Swapping residues in an antibody Fv against ribosomal protein bL21

The target is the bacterial large ribosomal subunit protein bL21, possibly just one domain of it.

Target sequence: MYAIIEVGGKQLLVKEQEVIFTEKIEGNAGEKVEFDKVLLFGDKVGRPYLEKVKVIGEIQKQSKHKKIIVYRHNAKSTHKRKLGHRQPYTRVKILEIKG

Starting Fv: VH: QVQLVESGGGLIQPGGSLRLSCAASGFTISKSFMSWVRQAPGKGLEWVSVILSEDLIYYADSVKGRFTISRDNSKNTLYLQMNSLRAEDTAVYYCARLRFSYLPFDYWGQGTLVTVSS VL: QSALTQPPSASGSPGQSVTISCTGTSSDVELGYGVSWYQQHPGKAPKLMIYEVSERASGVPDRFSGSKSGNTASLTVSGLQAEDEADYYCSSVPQEPITWVFGGGTKLTVL

Predicted structure:
């Protein structure tokens, strides 16, 4: 049974026991998180949210995305320069979708 | 018996607009997930858009801002409004229903041909 | 520019088995959720054969089977019959962004 949730302005398709990667959520590894912005669960569709459906996750890790490579081109040189921009994210395991 | 019948295809010049219709029978469109999928002549299938609810609609990047999926529940009909048409939009357009479980396209119409040419 | 890679063609003789693969095209494009397979005869609409990797759609004979290993899903057609000659497409739904993606299609020829 799939659900669609809204986290950090993005919509994610989720299923119990699967891992998702969200924009940073406050908390330590092992702490539970509740996603209350549930747009869809099975055949139930929110207007815009399903208030009686809860998605429970467990924070597994706080991390950063790998470095973003930004190309800079010089007219006399065609070398590429790496710029280190790392966006924080949270790895979450979906424990339960209560509907 | 589930049936989906597309109509509204035809020849249009680039930059033009066209509205496709898909009449559904054997089920209620307002209680279903509906989609448009297209196939350019001699090419593969390409997903265009899906409507899961009036507040939950997704588009392929190639059509965002130009195409609008909608439905008229009183007529049990799905629509695709296509604006700013381009040559690469030339395709057979299929109306399809999604199953709630796992979201496959379980029923398809016969398709309607849209040709965008000068 | 399909997000999923299929071989462009496959062939087998009547009674044999043929397997068609469907693979995510790069490390940034993985085989998503709910792998499904569609059969399309010339001039006809696609028909759902397999969904959720291995589940047969209603009315689909059991000689059609699906499986998945890693980033590759497979459709196997055993006991090949002349009417199995068609184009076959895989499809999946990535977790994010939520889109429906198709493979490029495989033309199955029965020799």
């Amino acid at each position: 049974m799939y659900a669609i949730i809204e986290v950090g302005g993005k919509q994610l398709l989720v299923k119990e026991q699967e891992v998702i990667f969200t924009e940073k959520i406050e908390g330590n590894a092992g702490e539970k998180v509740e996603f209350d912005k549930v747009l869809l669960f099975g055949d139930k569709v929110g207007r815009p949210y399903l208030e009686k459906v809860k998605v429970i996750g467990e924070i597994q890790k706080q991390s950063k995305h790998k470095k973003i490579i930004v190309y800079r081109h010089n007219a006399k040189s065609t070398h590429k320069r790496k710029l280190g921009h790392r966006q924080p994210y949270t790895r979450v395991k979906i424990l339960e979708i209560k509907g | 018996q589930v049936q989906l019948v597309e109509s509204g295809g035809g020849l249009i010049q680039p930059g033009g607009s066209l509205r496709l219709s898909c009449a559904a029978s054997g089920f209620t469109i307002s209680k279903s997930f509906m989609s448009w999928v297209r196939q350019a002549p001699g090419k593969g299938l390409e997903w265009v858009s899906v409507i899961l609810s009036e507040d939950l609609i997704y588009y392929a990047d190639s059509v965002k801002g130009r195409f609008t999926i909608s439905r008229d529940n009183s007529k049990n009909t799905l629509y695709l409004q296509m604006n700013s048409l381009r040559a690469e939009d030339t395709a057979v357009y299929y109306c399809a229903r999604l199953r709630f479980s796992y979201l496959p396209f379980d029923y398809w119409g016969q398709g309607t041909l849209v040709t965008v040419s000068s | 520019q399909s997000a999923l890679t299929q071989p462009p063609s496959a062939s087998g003789s009547p009674g044999q088995s043929v397997t068609i693969s469907c693979t995510g095209t790069s490390s940034d494009v993985e085989l998503g959720y709910g792998v499904s397979w569609y059969q399309q005869h010339p001039g006809k609409a696609p028909k759902l054969m397999i969904y959720e990797v291995s589940e047969r759609a209603s009315g689909v004979p059991d000689r059609f089977s699906g499986s998945k290993s890693g980033n590759t899903a497979s459709l196997t057609v055993s006991g090949l019959q002349a009417e199995d000659e068609a184009d076959y497409y895989c499809s999946s739904v990535p977790q994010e962004p939520i889109t429906w993606v198709f493979g490029g299609g495989t033309k199955l020829t029965v020799l």

All structures and binding outcomes here are computed predictions, not measurements.

Round 1 tries H:F100L in CDR-H3 (H: and L: mark the binder's heavy and light chains, each numbered sequentially). Predicted affinity is lower than for the starting design, which stays as the reference, meaning the best design so far. H:Phe100 rests against target Asp43, while the leucine variant has no reliable placement. A branched side chain may be a poor substitute for a flat ring here.

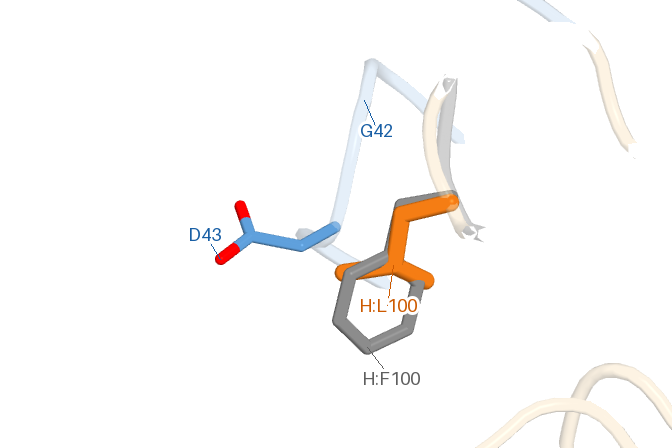
H:F100L overlaid on the reference pose near target Gly42 and Asp43, with the old side chain gray, the new one orange and target residues blue. Only one of the repeated predictions is pictured each time, with dashes for its possible hydrogen bonds; the text follows the consensus of the predictions, so the two can differ.

Round 2 makes H:Y58H in CDR-H2, and the Fv is much less likely to bind, by the model. H:Tyr58 lies against target Ile4 and Gln11 and hydrogen bonds to the latter. With histidine, the complex becomes uncertain. The shorter ring probably cannot reach far enough to supply both the packing and the bond.

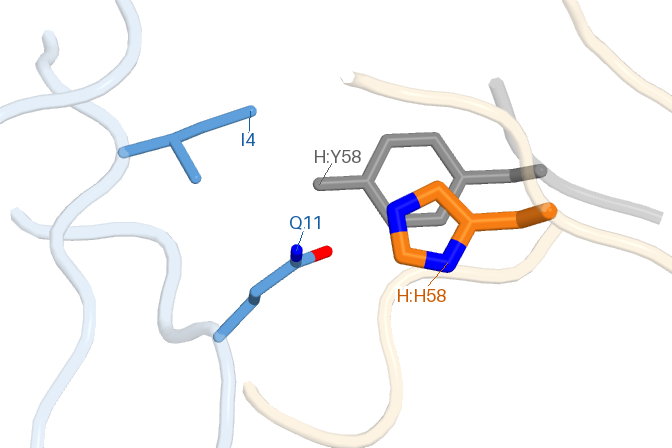
H:Y58H beside target Ile4 and Gln11.

Round 3, H:Y58N, gives much lower predicted affinity. No dependable pose replaces the tyrosine's contacts with target Ile4 and Gln11. Asparagine can form hydrogen bonds, but it is short and offers little nonpolar surface, which suggests that a polar group alone is not enough.

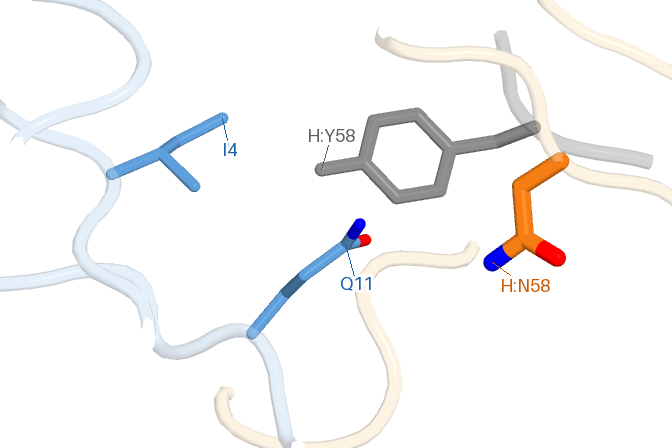
H:Y58N with target Ile4 and Gln11.

Round 4 moves to CDR-L3 with L:Q95L, and predicted affinity falls sharply. L:Gln95 touches target Ile20 and shares a main-chain hydrogen bond with the backbone of target Leu13. Leucine has the same backbone atoms, yet the model cannot place this variant with confidence. The polar, flexible side chain may therefore matter for seating the loop against this target strand.

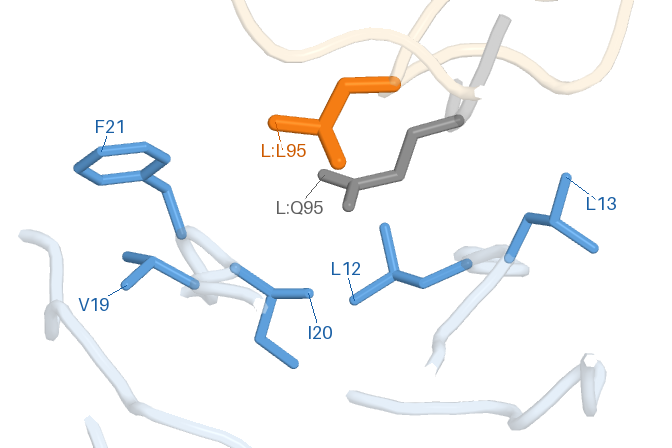
L:Q95L among target Leu12, Leu13, Val19, Ile20 and Phe21.

Round 5 tests H:F100H, which leaves predicted affinity about where it was, so the swap is not kept. Histidine preserves the contact with target Asp43 and adds a backbone-mediated hydrogen bond to target Tyr2, without a net gain. Set beside the leucine result, this suggests that a flat ring counts for more here than hydrophobicity.

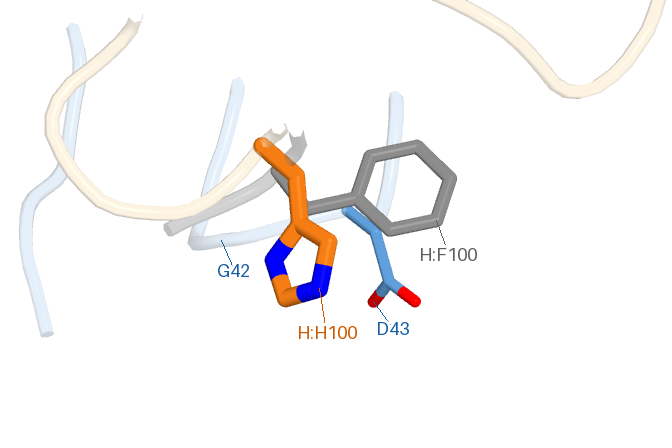
H:F100H near target Gly42 and Asp43.

In round 6, H:S53F in CDR-H2 makes binding far less likely, by the model. The small H:Ser53 sits against Val45 in a target loop, and the phenylalanine variant finds no convincing pose. A nearby valine might seem to invite a hydrophobic partner, but there is probably too little room for a ring.

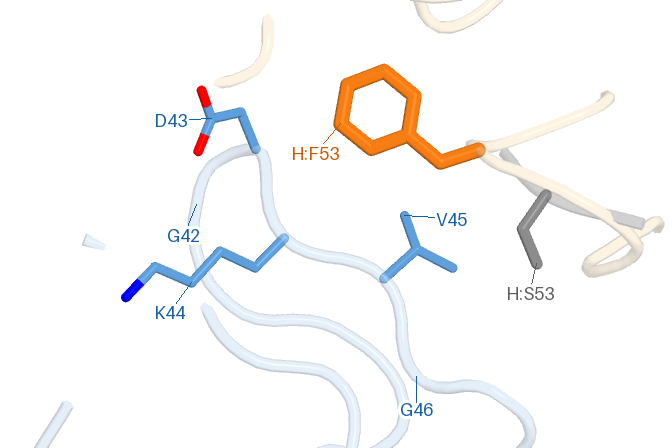
H:S53F beside the target stretch from Gly42 to Gly46.

Round 7 brings H:Y102W in CDR-H3, with essentially unchanged predicted affinity. Tyrosine and tryptophan both lean on target Tyr2, so the larger ring appears to do the same job with no added benefit. The reference keeps its tyrosine.

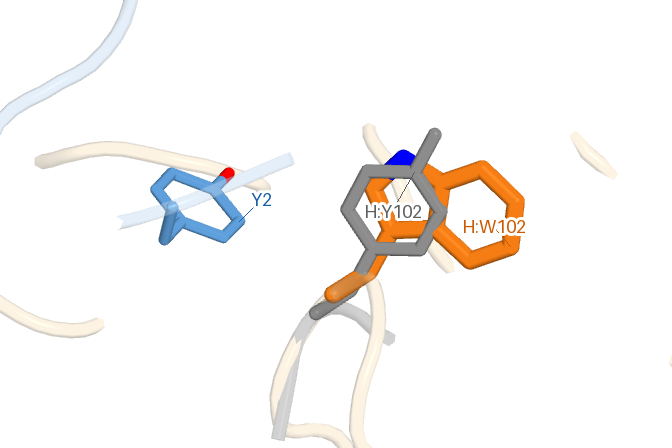
H:Y102W next to target Tyr2.

Round 8 is H:L52E in CDR-H2, and predicted affinity is far lower. H:Leu52 makes a hydrophobic contact with target Leu40, whereas the glutamate variant cannot be positioned reliably. The likely cost is taking a carboxylate out of water and pressing it against a nonpolar surface that cannot compensate its charge.

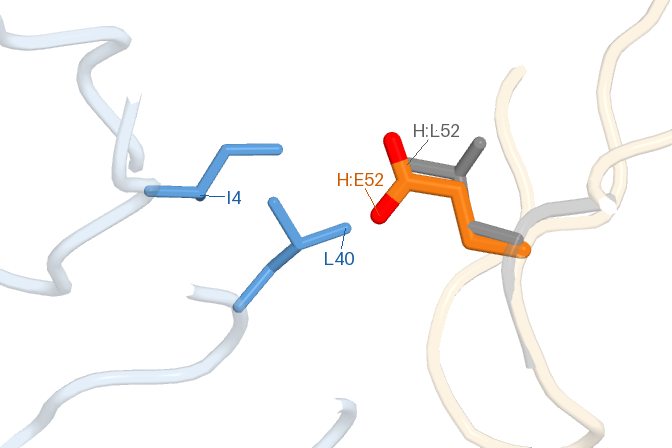
H:L52E overlaid on the reference pose, with target Ile4 and Leu40.

With L:E30R in CDR-L1, round 9 yields an Fv about as likely to bind as the reference, by the model. Neither residue keeps a steady contact with the target, which may be why reversing the charge matters so little. Elsewhere H:Leu56 picks up a contact with target Val45, but the swap is not carried forward.

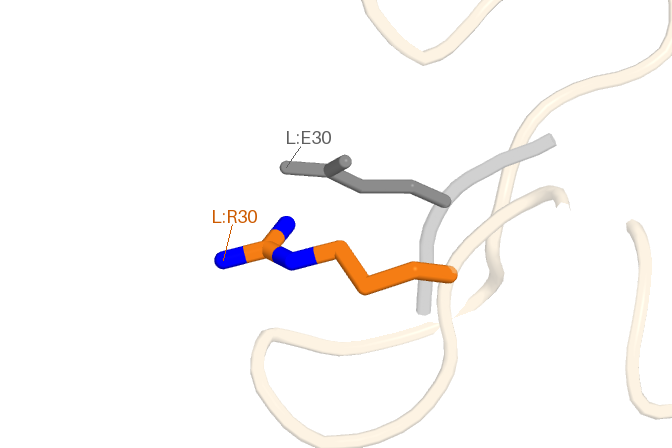
L:E30R, with no target residue close enough to draw.

Round 10 tries L:Q95I. Predicted affinity is lower, though the loss is smaller than with leucine. The glutamine's backbone bond to target Leu13 and its contact with target Ile20 give way to an uncertain complex. Both aliphatic replacements lose ground, pointing to a preference for glutamine's polarity or unbranched shape.

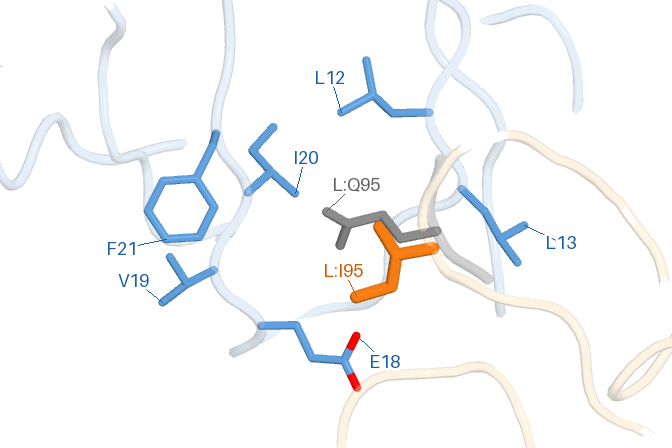
L:Q95I overlaid on the reference pose, near target Leu12, Leu13 and Glu18 through Phe21.

Round 11 introduces H:Y58K, and the design is less likely to bind, by the model. There is no trustworthy pose to show whether lysine meets target Ile4 and Gln11 as tyrosine does. Its long chain and polar tip might partly mimic tyrosine's reach, which would fit a milder loss than with histidine or asparagine.

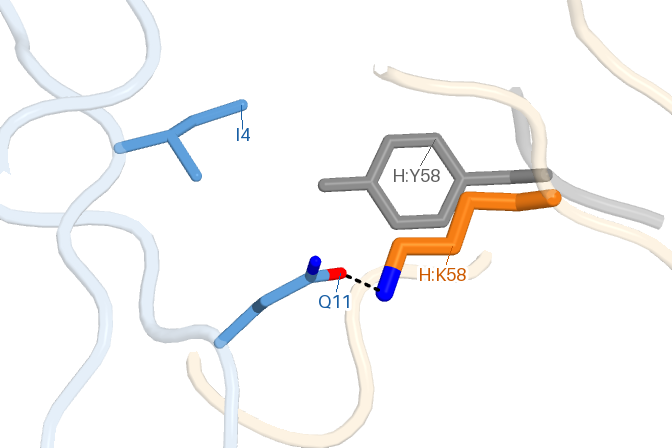
H:Y58K alongside target Ile4 and Gln11.

Round 12, H:S53I, sends predicted affinity much lower. Isoleucine could in principle pack well with target Val45, the serine's partner, but the model finds no settled arrangement. As with phenylalanine, crowding is a plausible cause, although the loss of serine's hydroxyl could also contribute.

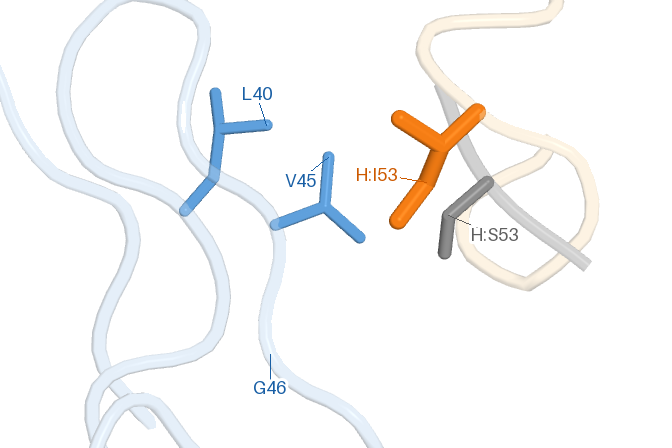
H:S53I near target Leu40, Val45 and Gly46.

Round 13 makes L:P94L in CDR-L3. Predicted affinity is much higher, and this variant becomes the reference. The proline only grazes target Leu13, and the leucine has no consistent target contact, so the visible change is next door. L:Gln95 loses its backbone-to-backbone bond with target Leu13 and its contact with target Ile20. It now packs against that leucine and hydrogen bonds to its backbone, apparently through the side-chain amide. Proline restricts the main chain, so replacing it may let the loop settle more favorably along the target strand.

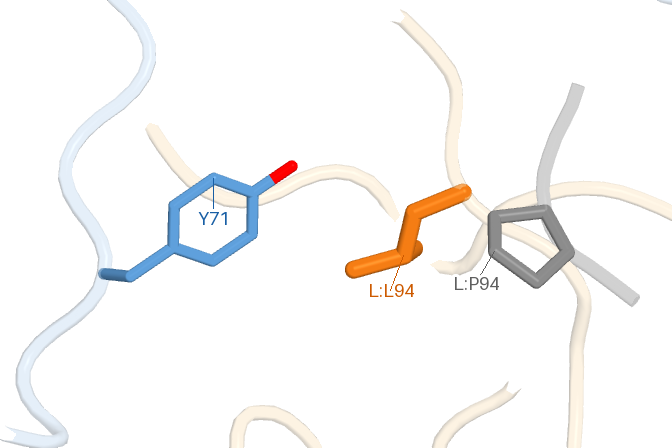
L:P94L with target Tyr71.

Round 14 adds H:R99N in CDR-H3 to the new reference, and predicted affinity holds about level. Neither arginine nor asparagine engages the target steadily. Nearby, H:Phe100 gains a contact with target Gly42 and H:Leu103 with target Leu13, while H:Tyr102 leaves target Tyr2. These shifts may cancel out, and the swap is set aside.

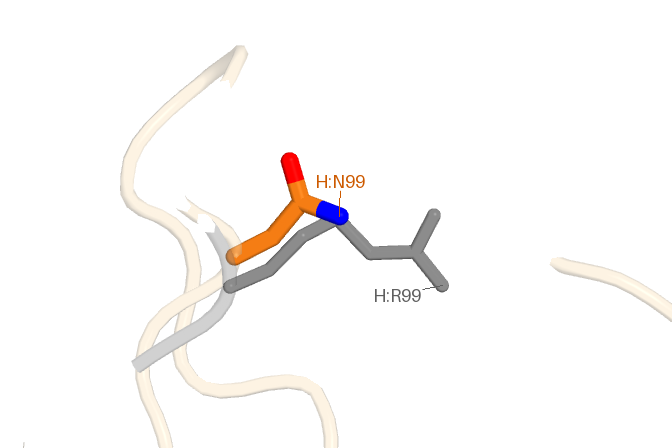
H:R99N, with no target residue within drawing range.

Round 15 tests H:P104A in CDR-H3. The Fv is more likely to bind, by the model, so this swap joins L:P94L in the reference. Position H:104 has no stable target contact before or after, but its surroundings rearrange. H:Phe100 moves from target Asp43 to target Tyr2 and Ala3, and H:Phe33 takes up the contact with Asp43. Meanwhile H:Tyr102 loses its packing against target Tyr2, and H:Ser53 its packing against target Val45. The benefit again looks indirect, perhaps because a less constrained loop can place its aromatic side chains better.

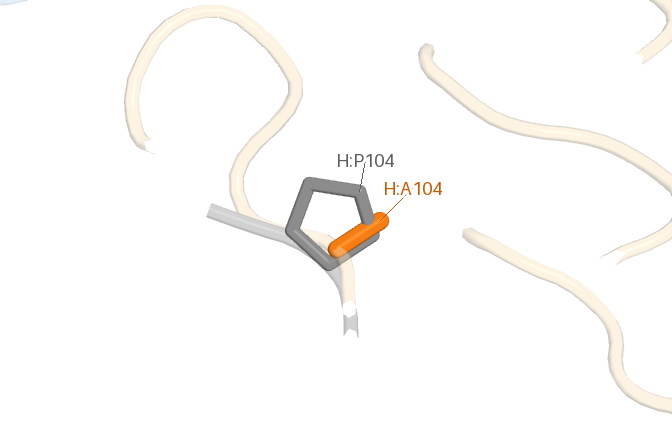
H:P104A, with no target residue near enough to show.

Round 16 is H:L56I in CDR-H2, which lowers predicted affinity steeply. H:Leu56 nestles against target Leu39 and Leu40, while the isoleucine variant has no well-defined binding mode. The two side chains are equal in size and similarly hydrophobic, so shape is the likely issue. Isoleucine branches closer to the backbone, which could disturb either the packing or the loop conformation.

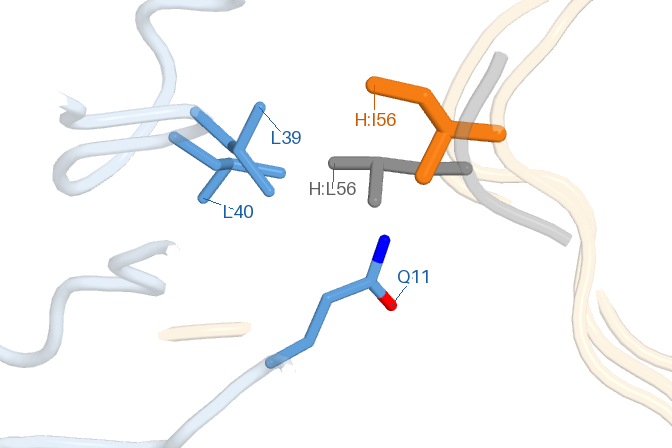
H:L56I overlaid on the reference pose, beside target Gln11, Leu39 and Leu40.

In round 17, H:S53D leaves the design far less likely to bind, by the model. The serine now only brushes target Val45, and the aspartate variant cannot be placed with any certainty, so direct contacts do not explain the size of the loss. Taken with phenylalanine and isoleucine, the result suggests a site with little tolerance for anything larger than serine, whether nonpolar or charged.

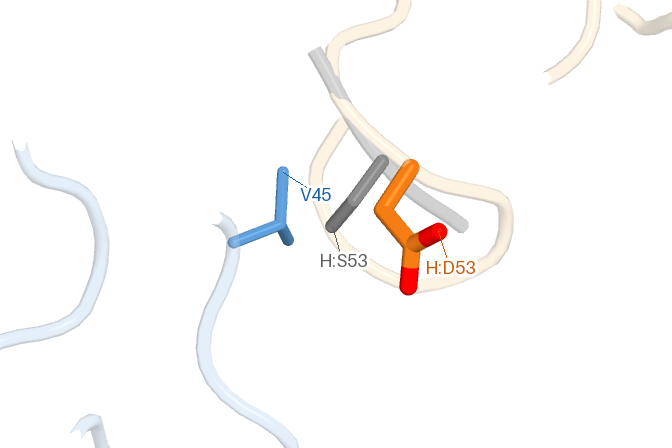
H:S53D overlaid on the reference pose, next to target Val45.

The best design overall is the round 15 reference, carrying L:P94L and H:P104A. Its predicted affinity is much higher than that of the starting Fv, and its interface is modelled with confidence.

Final Fv: VH: QVQLVESGGGLIQPGGSLRLSCAASGFTISKSFMSWVRQAPGKGLEWVSVILSEDLIYYADSVKGRFTISRDNSKNTLYLQMNSLRAEDTAVYYCARLRFSYLAFDYWGQGTLVTVSS VL: QSALTQPPSASGSPGQSVTISCTGTSSDVELGYGVSWYQQHPGKAPKLMIYEVSERASGVPDRFSGSKSGNTASLTVSGLQAEDEADYYCSSVLQEPITWVFGGGTKLTVL

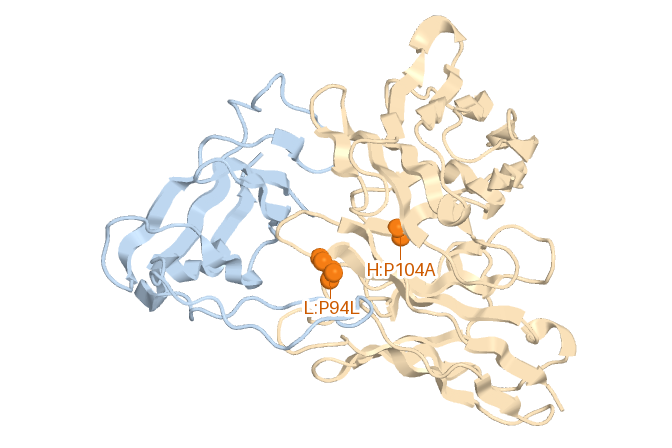
The whole final complex, with the target pale blue, the binder pale orange and the side chains from L:P94L and H:P104A as orange spheres.

For this target, the predictions favor closely fitted hydrophobic side chains over its strands. In the final model, H:Phe33, H:Leu52 and H:Leu56 gather around target Leu40, while L:Tyr33, L:Val93, L:Ile98 and H:Leu103 cover target Leu13. H:Phe100 spans both patches and also reaches target Tyr2, Ala3, Ile4 and Gly42. Among the positions tested, leucine is preferred at H:52 and H:56, and a flat ring at H:100. The roles of the others rest on modelled contacts alone.

The favored polar contacts come from tyrosine at H:58, bonding to target Gln11, and glutamine at L:95, bonding to the backbone of target Leu13. The model also shows salt bridges from L:Glu52 to target Lys15 and from L:Glu96 to target Lys10, with L:Glu52 hydrogen bonding to target Tyr2 as well, though no swap tests either glutamate.

The predictions argue against a negative charge at H:52, isoleucine at H:56, larger residues in place of H:Ser53, shorter polar residues or lysine at H:58, and aliphatic residues at L:95. They favor keeping those residues and replacing the prolines at L:94 and H:104 with leucine and alanine respectively, which seems to help the neighboring side chains meet the target.